# Designing a minibinder for a cell division protein

The target is a cell division protein, or possibly one domain of it.

Target sequence: MNKCYLSLEITHWVTSALPFRLSCEFSYDTQDPLAVTLLLDSDGERPVRWIFLRELLTEGMAVRSGEGDVAIWPVFDQDGEPSSFRVLLGSDHTALFEIPAEPVEDWLSRTYAMVPLGTELDGVDWDELVQLAE

Starting binder: MKIEELLEKYKKVILLLIELERDEETGEITGKHQYYLRVFLDEDGKPRLVKFKLKKKDGKYYQTEQVTFDDEELIEAVLNEISDNIVLIKKN

Predicted starting complex, target first:
Amino acid sequence: MNKCYLSLEITHWVTSALPFRLSCEFSYDTQDPLAVTLLLDSDGERPVRWIFLRELLTEGMAVRSGEGDVAIWPVFDQDGEPSSFRVLLGSDHTALFEIPAEPVEDWLSRTYAMVPLGTELDGVDWDELVQLAE
Amino acid sequence: MKIEELLEKYKKVILLLIELERDEETGEITGKHQYYLRVFLDEDGKPRLVKFKLKKKDGKYYQTEQVTFDDEELIEAVLNEISDNIVLIKKN
């Protein structure tokens, strides 16, 4: 199996008080093993694709992570348990989404079973590439 | 590197890029930067380039920066700038 998918409904916070529900799909491909793809509005007419590191997602679900176009951080309930996480997208950080944590944790587990953390680039000889650049 | 030429044959292109820094007087390598780039067509058929700056720590790769390019002229400028460097292309 080369690919792993998760489909779910998420929240788009248009303003701090205005939530929109939309469909979303996470995908992971072992032939692109460092990255995950988030397809926003996946059932709609104009889906939008975002790509970022799998490890950024994993870390962002535990502690605020990310620089540049993507920031991810957990949302904790009153008992201190992470029930969801938020994703802020775009160079102006204008698109905010909130996603339930548990299904994404389960899906990430499956991706790490397919390609374990730290093994993603095992077939790449970086030293050979540096020598070719000389 | 022309984006049309890369994507005419392939749906997406994954690039691993090494940029070397050198001492101008000795030619010694004084630093290297590793990047992961993905070039693809979005659902409207428009090109996108996503660039991750990588750092390796304890055998693991971490993302330190991410930038997405959605302007075709900027994407081609980025690809032309890196075409003089070592690029490993993984194709689907």
């Amino acid at each position: 199996m080369n690919k792993c998918y998760l489909s779910l409904e998420i929240t788009h916070w248009v303003t701090s008080a205005l939530p929109f529900r939309l469909s979303c799909e996470f995908s992971y491909d072992t032939q692109d093993p460092l990255a995950v793809t988030l397809l926003l509005d996946s059932d709609g007419e104009r889906p939008v694709r975002w790509i970022f590191l799998r490890e950024l997602l994993t870390e962002g679900m535990a502690v605020r992570s990310g620089e540049g176009d993507v920031a991810i951080w957990p949302v904790f309930d009153q008992d201190g348990e992470p029930s969801s996480f938020r994703v802020l997208l775009g160079s102006d950080h204008t698109a905010l989404f909130e996603i339930p944590a548990e299904p994404v944790e389960d899906w990430l587990s499956r991706t790490y079973a397919m390609v374990p953390l730290g093994t993603e680039l095992d077939g790449v000889d970086w030293d050979e590439l540096v020598q070719l650049a000389e | 590197m022309k984006i049309e030429e890369l994507l005419e044959k392939y749906k997406k292109v994954i690039l691993l890029l090494i940029e070397l820094e050198r001492d101008e007087e000795t030619g010694e390598i004084t630093g290297k930067h590793q990047y992961y780039l993905r070039v693809f067509l979005d659902e409207d058929g428009k090109p996108r380039l996503v660039k991750f700056k990588l750092k390796k720590k304890d055998g693991k790769y971490y993302q330190t920066e991410q930038v997405t390019f959605d302007d075709e002229e900027l994407i081609e400028a980025v690809l032309n700038e890196i075409s003089d460097n070592i690029v490993l292309i993984k194709k689907n």

All structures and effects here are computed predictions, and none has been confirmed by experiment.

## 1. Position 29

Problem: The binder's loop residue Ile29 rests against target Glu134. What does Ile29 to Pro do?

Solution: It is expected to hurt badly, leaving no reliable binding pose. Proline may restrict the loop's shape. The starting design remains the current lead.

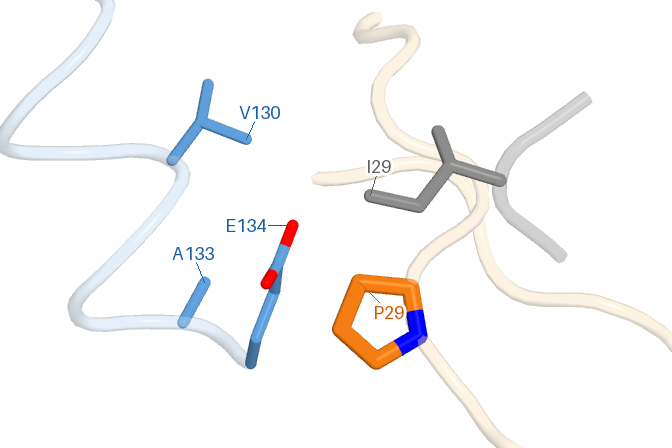
Ile29 to Pro is overlaid on the earlier pose near target Val130, Ala133 and Glu134, with the old side chain gray, the new orange and the target blue. These views use one predicted model apiece and draw its polar contacts as dashes; the text goes by what most predictions agree on, which may be fewer bonds.

## 2. Positions 12, 29 and 90

Problem: Binder Lys12 forms a salt bridge with target Asp29, Ile29 touches Glu134, and Lys90 grazes Gln31 and Pro33. How do Lys12 to Arg, Ile29 to Leu and Lys90 to Phe fare?

Solution: Together they are predicted to destabilize the complex severely. With no dependable pose, the cause is unclear.

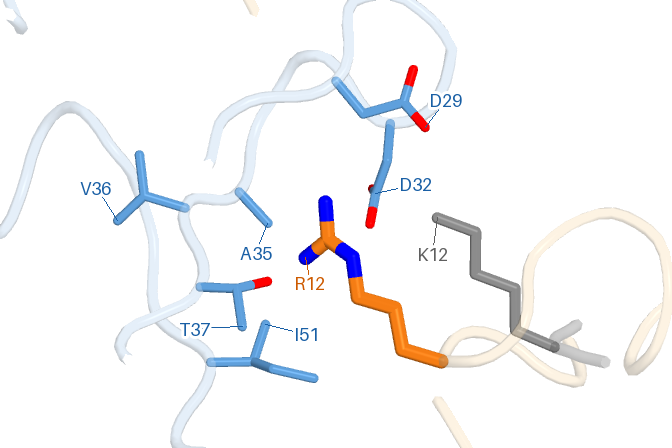
Lys12 to Arg is overlaid on the earlier pose near target Asp29 and Asp32.

## 3. Position 65

Problem: Binder Glu65, on the fourth strand, brushes target Glu67. What follows from Glu65 to Lys?

Solution: The substitution is expected to help, and this mutant becomes the current lead. Lysine lightly touches target Glu67 and Gly68. Removing a negative charge beside an acidic loop probably eases repulsion, although contacts elsewhere disappear, including binder Lys12's salt bridge.

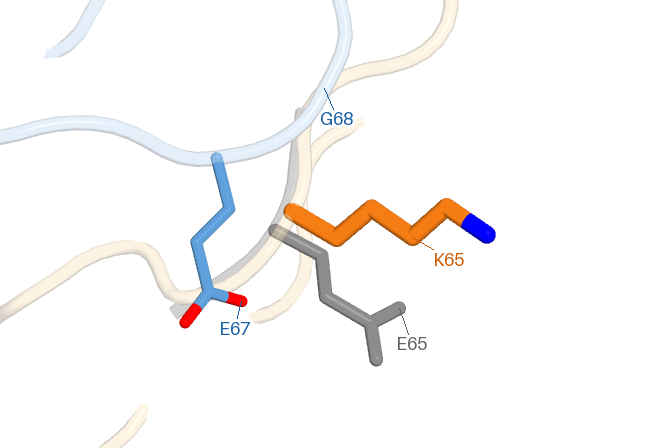
Glu65 to Lys is shown beside target Glu67 and Gly68.

## 4. Positions 14, 18 and 40

Problem: Binder Ile14 touches target Asp32, Ile18 meets Trp126, Leu129 and Val130, and Phe40 lies against Arg49 and Ile51. What about Ile14 to Leu, Ile18 to Val and Phe40 to His?

Solution: A large destabilization is predicted, and no pose is trustworthy. Smaller or more polar side chains may cover these surfaces poorly, but the effects cannot be separated.

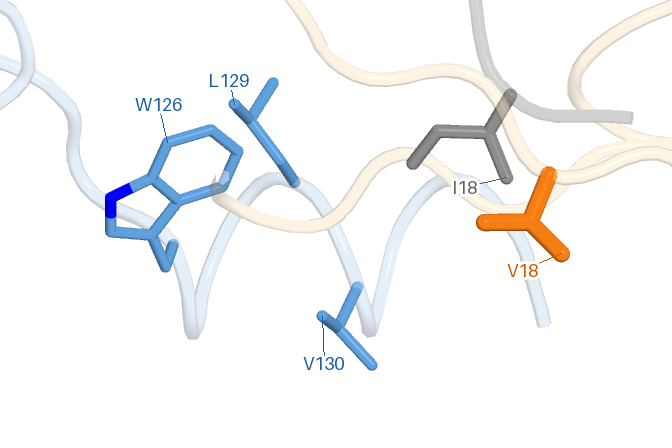
Ile18 to Val is shown with target Trp126, Leu129 and Val130.

## 5. Positions 17 and 90

Problem: Binder Leu17 skims target Trp126, while Lys90 now has no consistent contact. Do Leu17 to Met and Lys90 to Thr matter?

Solution: The pair is expected to hurt greatly, and the pose becomes uncertain. Such faint contacts do not explain why.

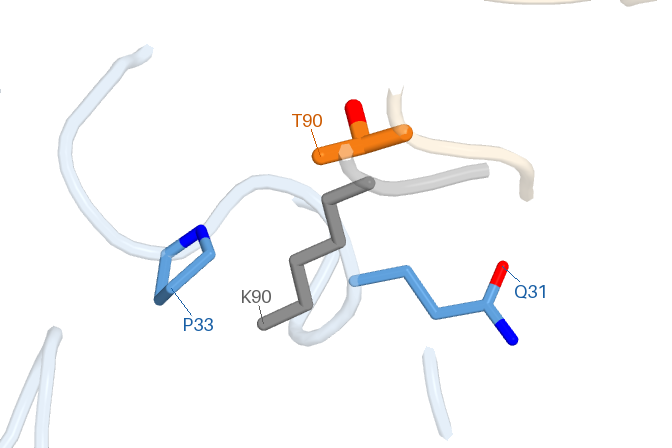
Lys90 to Thr is overlaid on the earlier pose near target Gln31 and Pro33.

## 6. Positions 17, 86 and 88

Problem: Binder Leu17 and Leu88 graze target Trp126 and Leu129 respectively, and Ile86 makes no lasting contact. What comes of Leu17 to Arg, Ile86 to Val and Leu88 to Arg?

Solution: This mutant is predicted to destabilize the complex sharply and has no credible pose. New charges may disturb the binder's fold or sit poorly beside the target's hydrophobic helix.

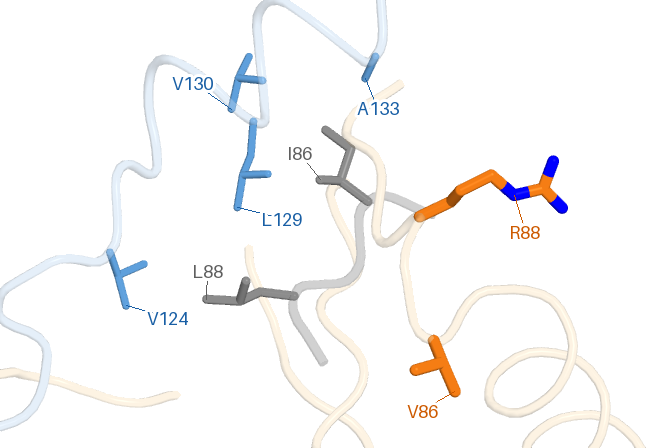
Ile86 to Val and Leu88 to Arg are overlaid on the earlier pose near target Val124, Leu129 and Ala133.

## 7. Position 61

Problem: Binder Tyr61 lies against target Leu34 and Leu121. How does Tyr61 to Glu fare?

Solution: Alone, it is expected to hurt severely, with no reliable pose. A carboxylate is probably a poor replacement for an aromatic ring among leucines, especially on an acidic target.

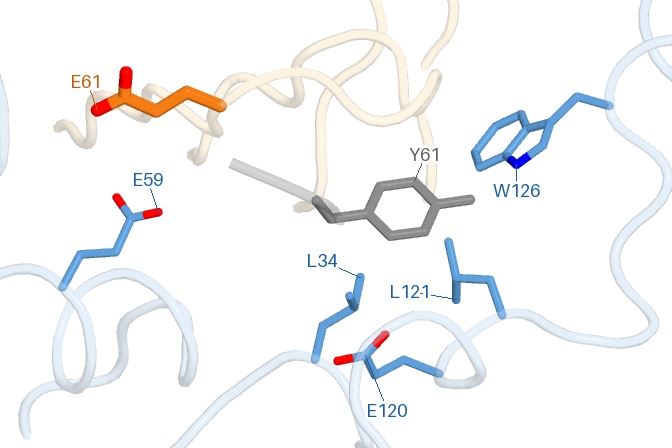
Tyr61 to Glu is overlaid on the earlier pose near target Leu34, Leu121 and Trp126.

## 8. Positions 34 and 64

Problem: Binder Gln34 rests on target Trp126, and Thr64 brushes Glu67. What do Gln34 to Leu and Thr64 to Ser do?

Solution: Predicted stability is essentially unchanged, so the current lead stays. Leucine keeps the tryptophan contact, serine has no regular partner, and binder Ile18 loses target Val130. The substitutions may be neutral or may offset each other.

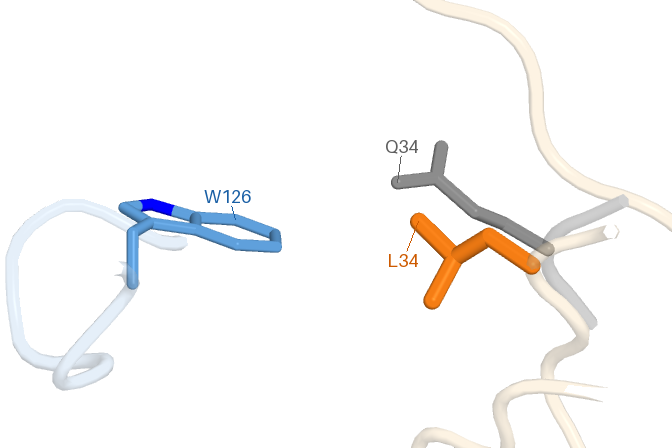
Gln34 to Leu is shown against target Trp126.

## 9. Position 68

Problem: Binder Thr68 hydrogen-bonds to target Asp69 through both backbone and side chain. What is the effect of Thr68 to Tyr?

Solution: It is expected to hurt. Tyrosine keeps the backbone bond, leans on target Trp50 and Asp69, and hydrogen-bonds to Ile51's backbone. These additions apparently do not compensate for threonine's side-chain bond or compact, strand-favoring shape.

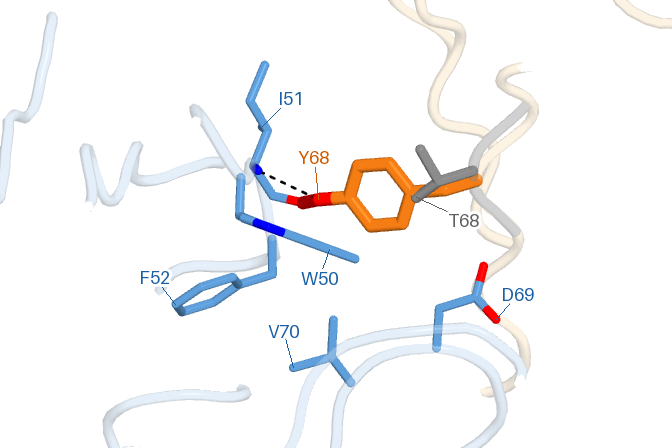
Thr68 to Tyr is shown with target Trp50, Ile51 and Asp69.

## 10. Positions 40 and 68

Problem: Binder Phe40 covers target Arg49 and Ile51, while Thr68 bonds to Asp69. What happens with Phe40 to Lys and Thr68 to Ser?

Solution: The complex is predicted to be far less stable, with no convincing pose. Serine retains a hydroxyl, so lysine beside target Arg49 is a plausible, though unisolated, cause.

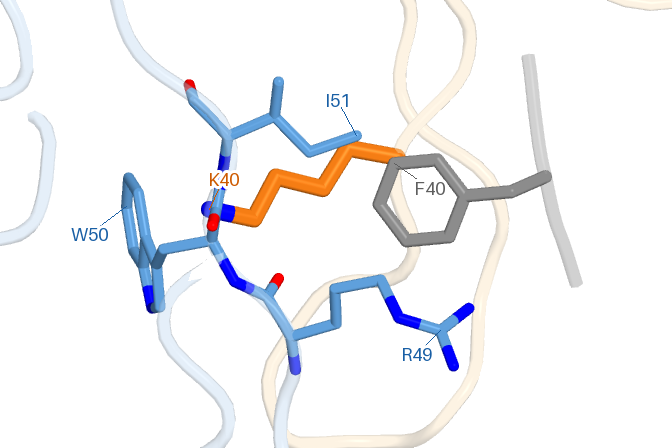
Phe40 to Lys is overlaid on the earlier pose near target Arg49, Trp50 and Ile51.

## 11. Positions 50 and 92

Problem: Binder Val50 just reaches target Ile51, and the terminal Asn92 just reaches Gln31. How do Val50 to Ile and Asn92 to Met fare?

Solution: They are expected to hurt greatly, leaving the pose unresolved. The contacts offer no clear explanation.

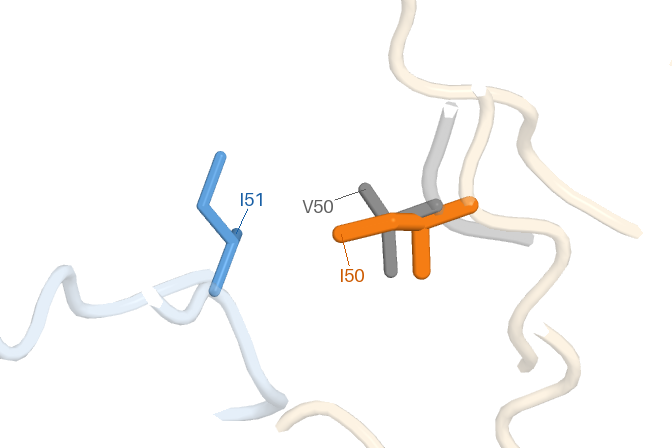
Val50 to Ile is overlaid on the earlier pose beside target Ile51.

## 12. Position 86

Problem: Binder Ile86, on the fifth strand, has no stable target contact. What does Ile86 to Phe bring?

Solution: It is predicted to destabilize the complex. Phenylalanine finds no steady partner either, so the cost may lie in the binder's own packing.

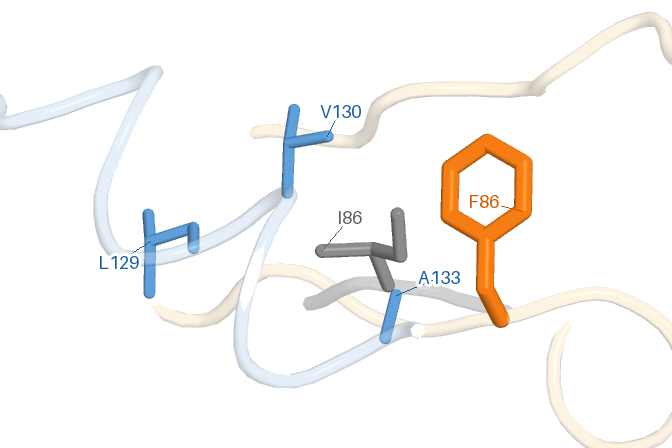
Ile86 to Phe is shown near target Leu129, Val130 and Ala133.

## 13. Positions 34 and 63

Problem: Binder Gln34 touches target Trp126. Gln63 hydrogen-bonds to target Leu53's backbone and nestles against Leu53 and Leu56. What follows from Gln34 to Asn and Gln63 to Phe?

Solution: The pair is expected to hurt badly and yields no dependable pose. Phenylalanine cannot make glutamine's hydrogen bond, though the shorter asparagine may also contribute.

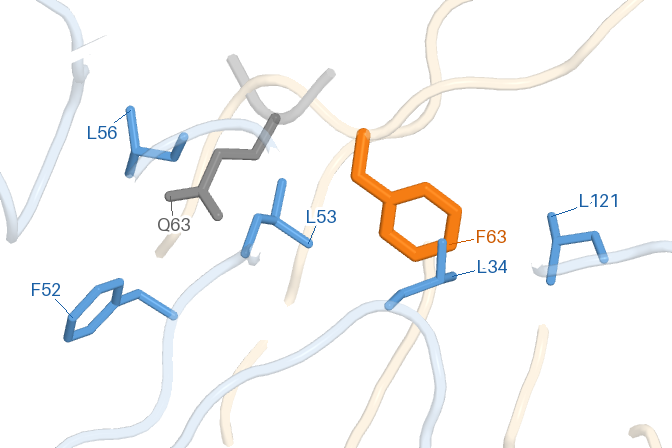
Gln63 to Phe is shown with target Phe52, Leu53 and Leu56.

## 14. Positions 14 and 38

Problem: Binder Ile14 touches target Asp32, while Arg38 forms a salt bridge with that aspartate and rests on Ile51. What about Ile14 to Asn and Arg38 to Leu?

Solution: Severe destabilization is predicted, with the pose in doubt. Losing the salt bridge is a likely factor, but asparagine could also weaken the binder's first strand.

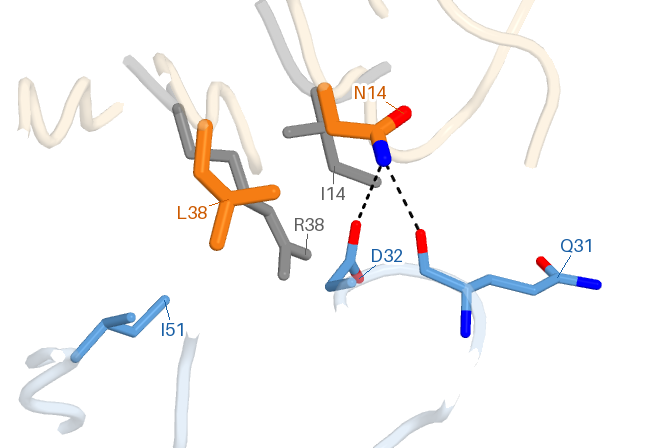
Arg38 to Leu and Ile14 to Asn are shown with target Gln31, Asp32 and Ile51.

## 15. Positions 22, 63 and 88

Problem: Binder Arg22 grazes target Ala133 and Glu134, Gln63 bonds to Leu53's backbone, and Leu88 skims Leu129. How do Arg22 to Thr, Gln63 to Met and Leu88 to Asp fare?

Solution: This mutant is expected to hurt greatly and lacks a credible pose. Methionine has glutamine's reach without its amide, and aspartate adds charge near a hydrophobic surface. Any of the three could be responsible.

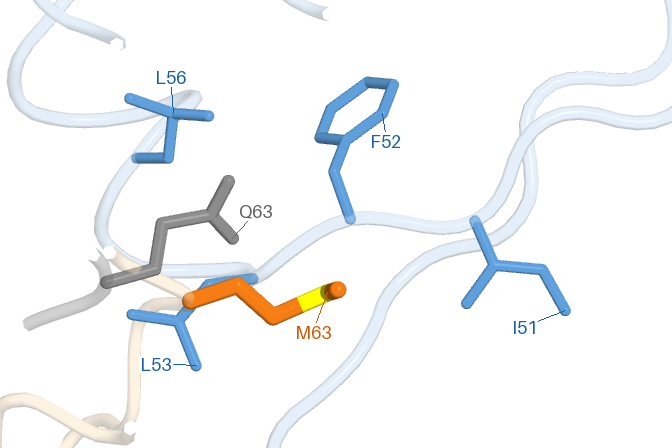
Gln63 to Met is overlaid on the earlier pose near target Leu53 and Leu56.

## 16. Positions 32, 52 and 69

Problem: Binder Lys32 brushes target Asp127 and Val130. Binder Phe52 meets the target's Phe52 and Leu53, and binder Phe69 has no regular contact. What do Lys32 to Arg, Phe52 to Ile and Phe69 to Tyr do?

Solution: They are predicted to stabilize the complex, making this mutant the current lead. Arginine forms a salt bridge with target Asp127 and rests on Val130, isoleucine keeps its predecessor's partners, and tyrosine stays clear. Binder Thr64 gains a backbone bond with target Glu67, while target Leu34 trades binder Leu54 and Tyr61 for Tyr36. The new bonds may help, but no substitution earns individual credit.

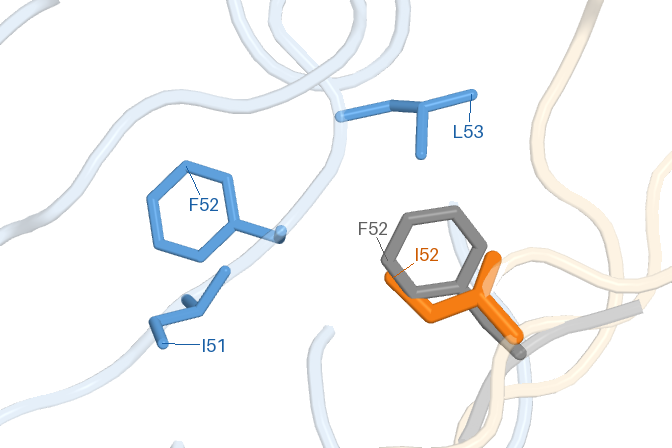
Phe52 to Ile is shown against target Ile51, Phe52 and Leu53.

## 17. Position 18

Problem: Binder Ile18 now touches target Trp126 and Val130. What does Ile18 to Leu change?

Solution: It is expected to make little difference, and the current lead stands. Leucine keeps those contacts and adds target Leu129, suggesting that either isomer covers this hydrophobic patch adequately.

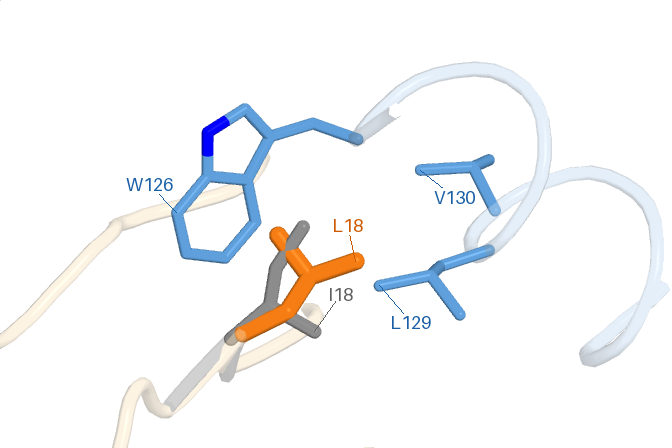
Ile18 to Leu is shown with target Trp126, Leu129 and Val130.

## 18. Position 63

Problem: Binder Gln63 still bonds to target Leu53's backbone and contacts Leu53 and Leu56. What is the effect of Gln63 to Ala?

Solution: It is predicted to destabilize the complex strongly. The binder shifts, and alanine touches target Leu34 and Leu53 but loses Leu56 and the hydrogen bond. With the phenylalanine and methionine mutants, this suggests that glutamine's amide anchors the pose.

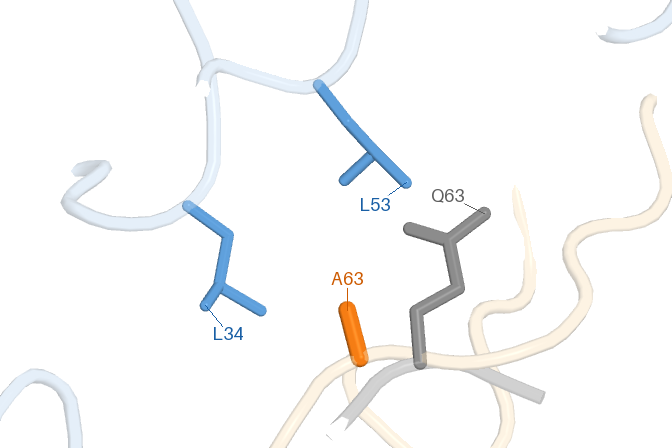
Gln63 to Ala is shown near target Leu34 and Leu53, with the old binder overlaid on the new pose.

## 19. Positions 13 and 34

Problem: Binder Val13 has no consistent target contact, and Gln34 lies on target Trp126. How do Val13 to Gly and Gln34 to Leu fare?

Solution: The pair is expected to help and gives the new current lead. Leucine stays on Trp126, and glycine has no steady partner. Binder Tyr10 gains a hydrogen bond to target Asp32, Ile14 moves to Pro33, and Leu16 and Ile18 lose Leu121 and Trp126 respectively. Since Gln34 to Leu brought no gain in mutant 8, glycine may be letting the first strand settle differently, but it is never tested alone.

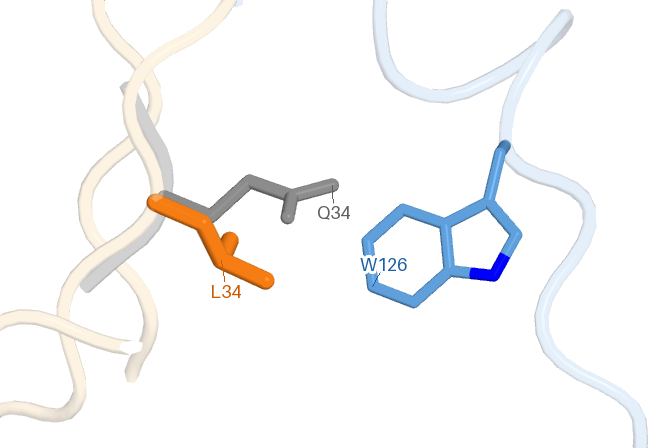
Gln34 to Leu is shown beside target Trp126.

## What the predictions favor

The best design is mutant 19, predicted to form a much more stable complex than the starting binder. It carries Val13 to Gly, Lys32 to Arg, Gln34 to Leu, Phe52 to Ile, Glu65 to Lys and Phe69 to Tyr.

Final binder: MKIEELLEKYKKGILLLIELERDEETGEITGRHLYYLRVFLDEDGKPRLVKIKLKKKDGKYYQTKQVTYDDEELIEAVLNEISDNIVLIKKN

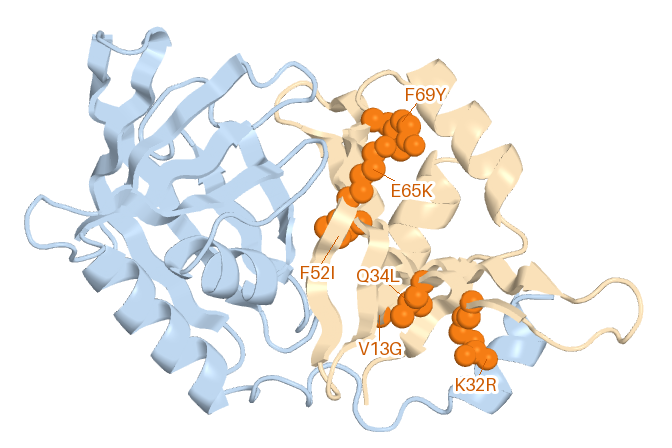
The final complex shows the target in pale blue, the binder in pale orange and the substituted side chains as orange spheres.

Along the binder's fourth strand, the predictions favor aromatic Tyr61 against target Leu121 and Trp126, Gln63's amide at Leu53's backbone, and lysine over glutamate at 65. Backbone bonds from binder Thr64, Gln66 and Thr68 hold the target's Glu67 to Asp69 loop.

The target's hydrophobic helix, from Trp126 to Ala133, is met by aliphatic binder residues at 16, 18, 20, 34, 87 and 89. Binder Phe40 and Ile52 cover the target strand from Arg49 to Leu53. Among charged target residues, Asp32 pairs with binder Tyr10, Tyr36 and Arg38, and Arg46 with binder Glu43 and Asp44.

The single substitutions argue against proline at binder position 29, glutamate at 61, alanine at 63, and aromatic rings at 68 or 86. Less directly, the combined mutants warn against charges at 17, 40 and 88 and against removing Arg38.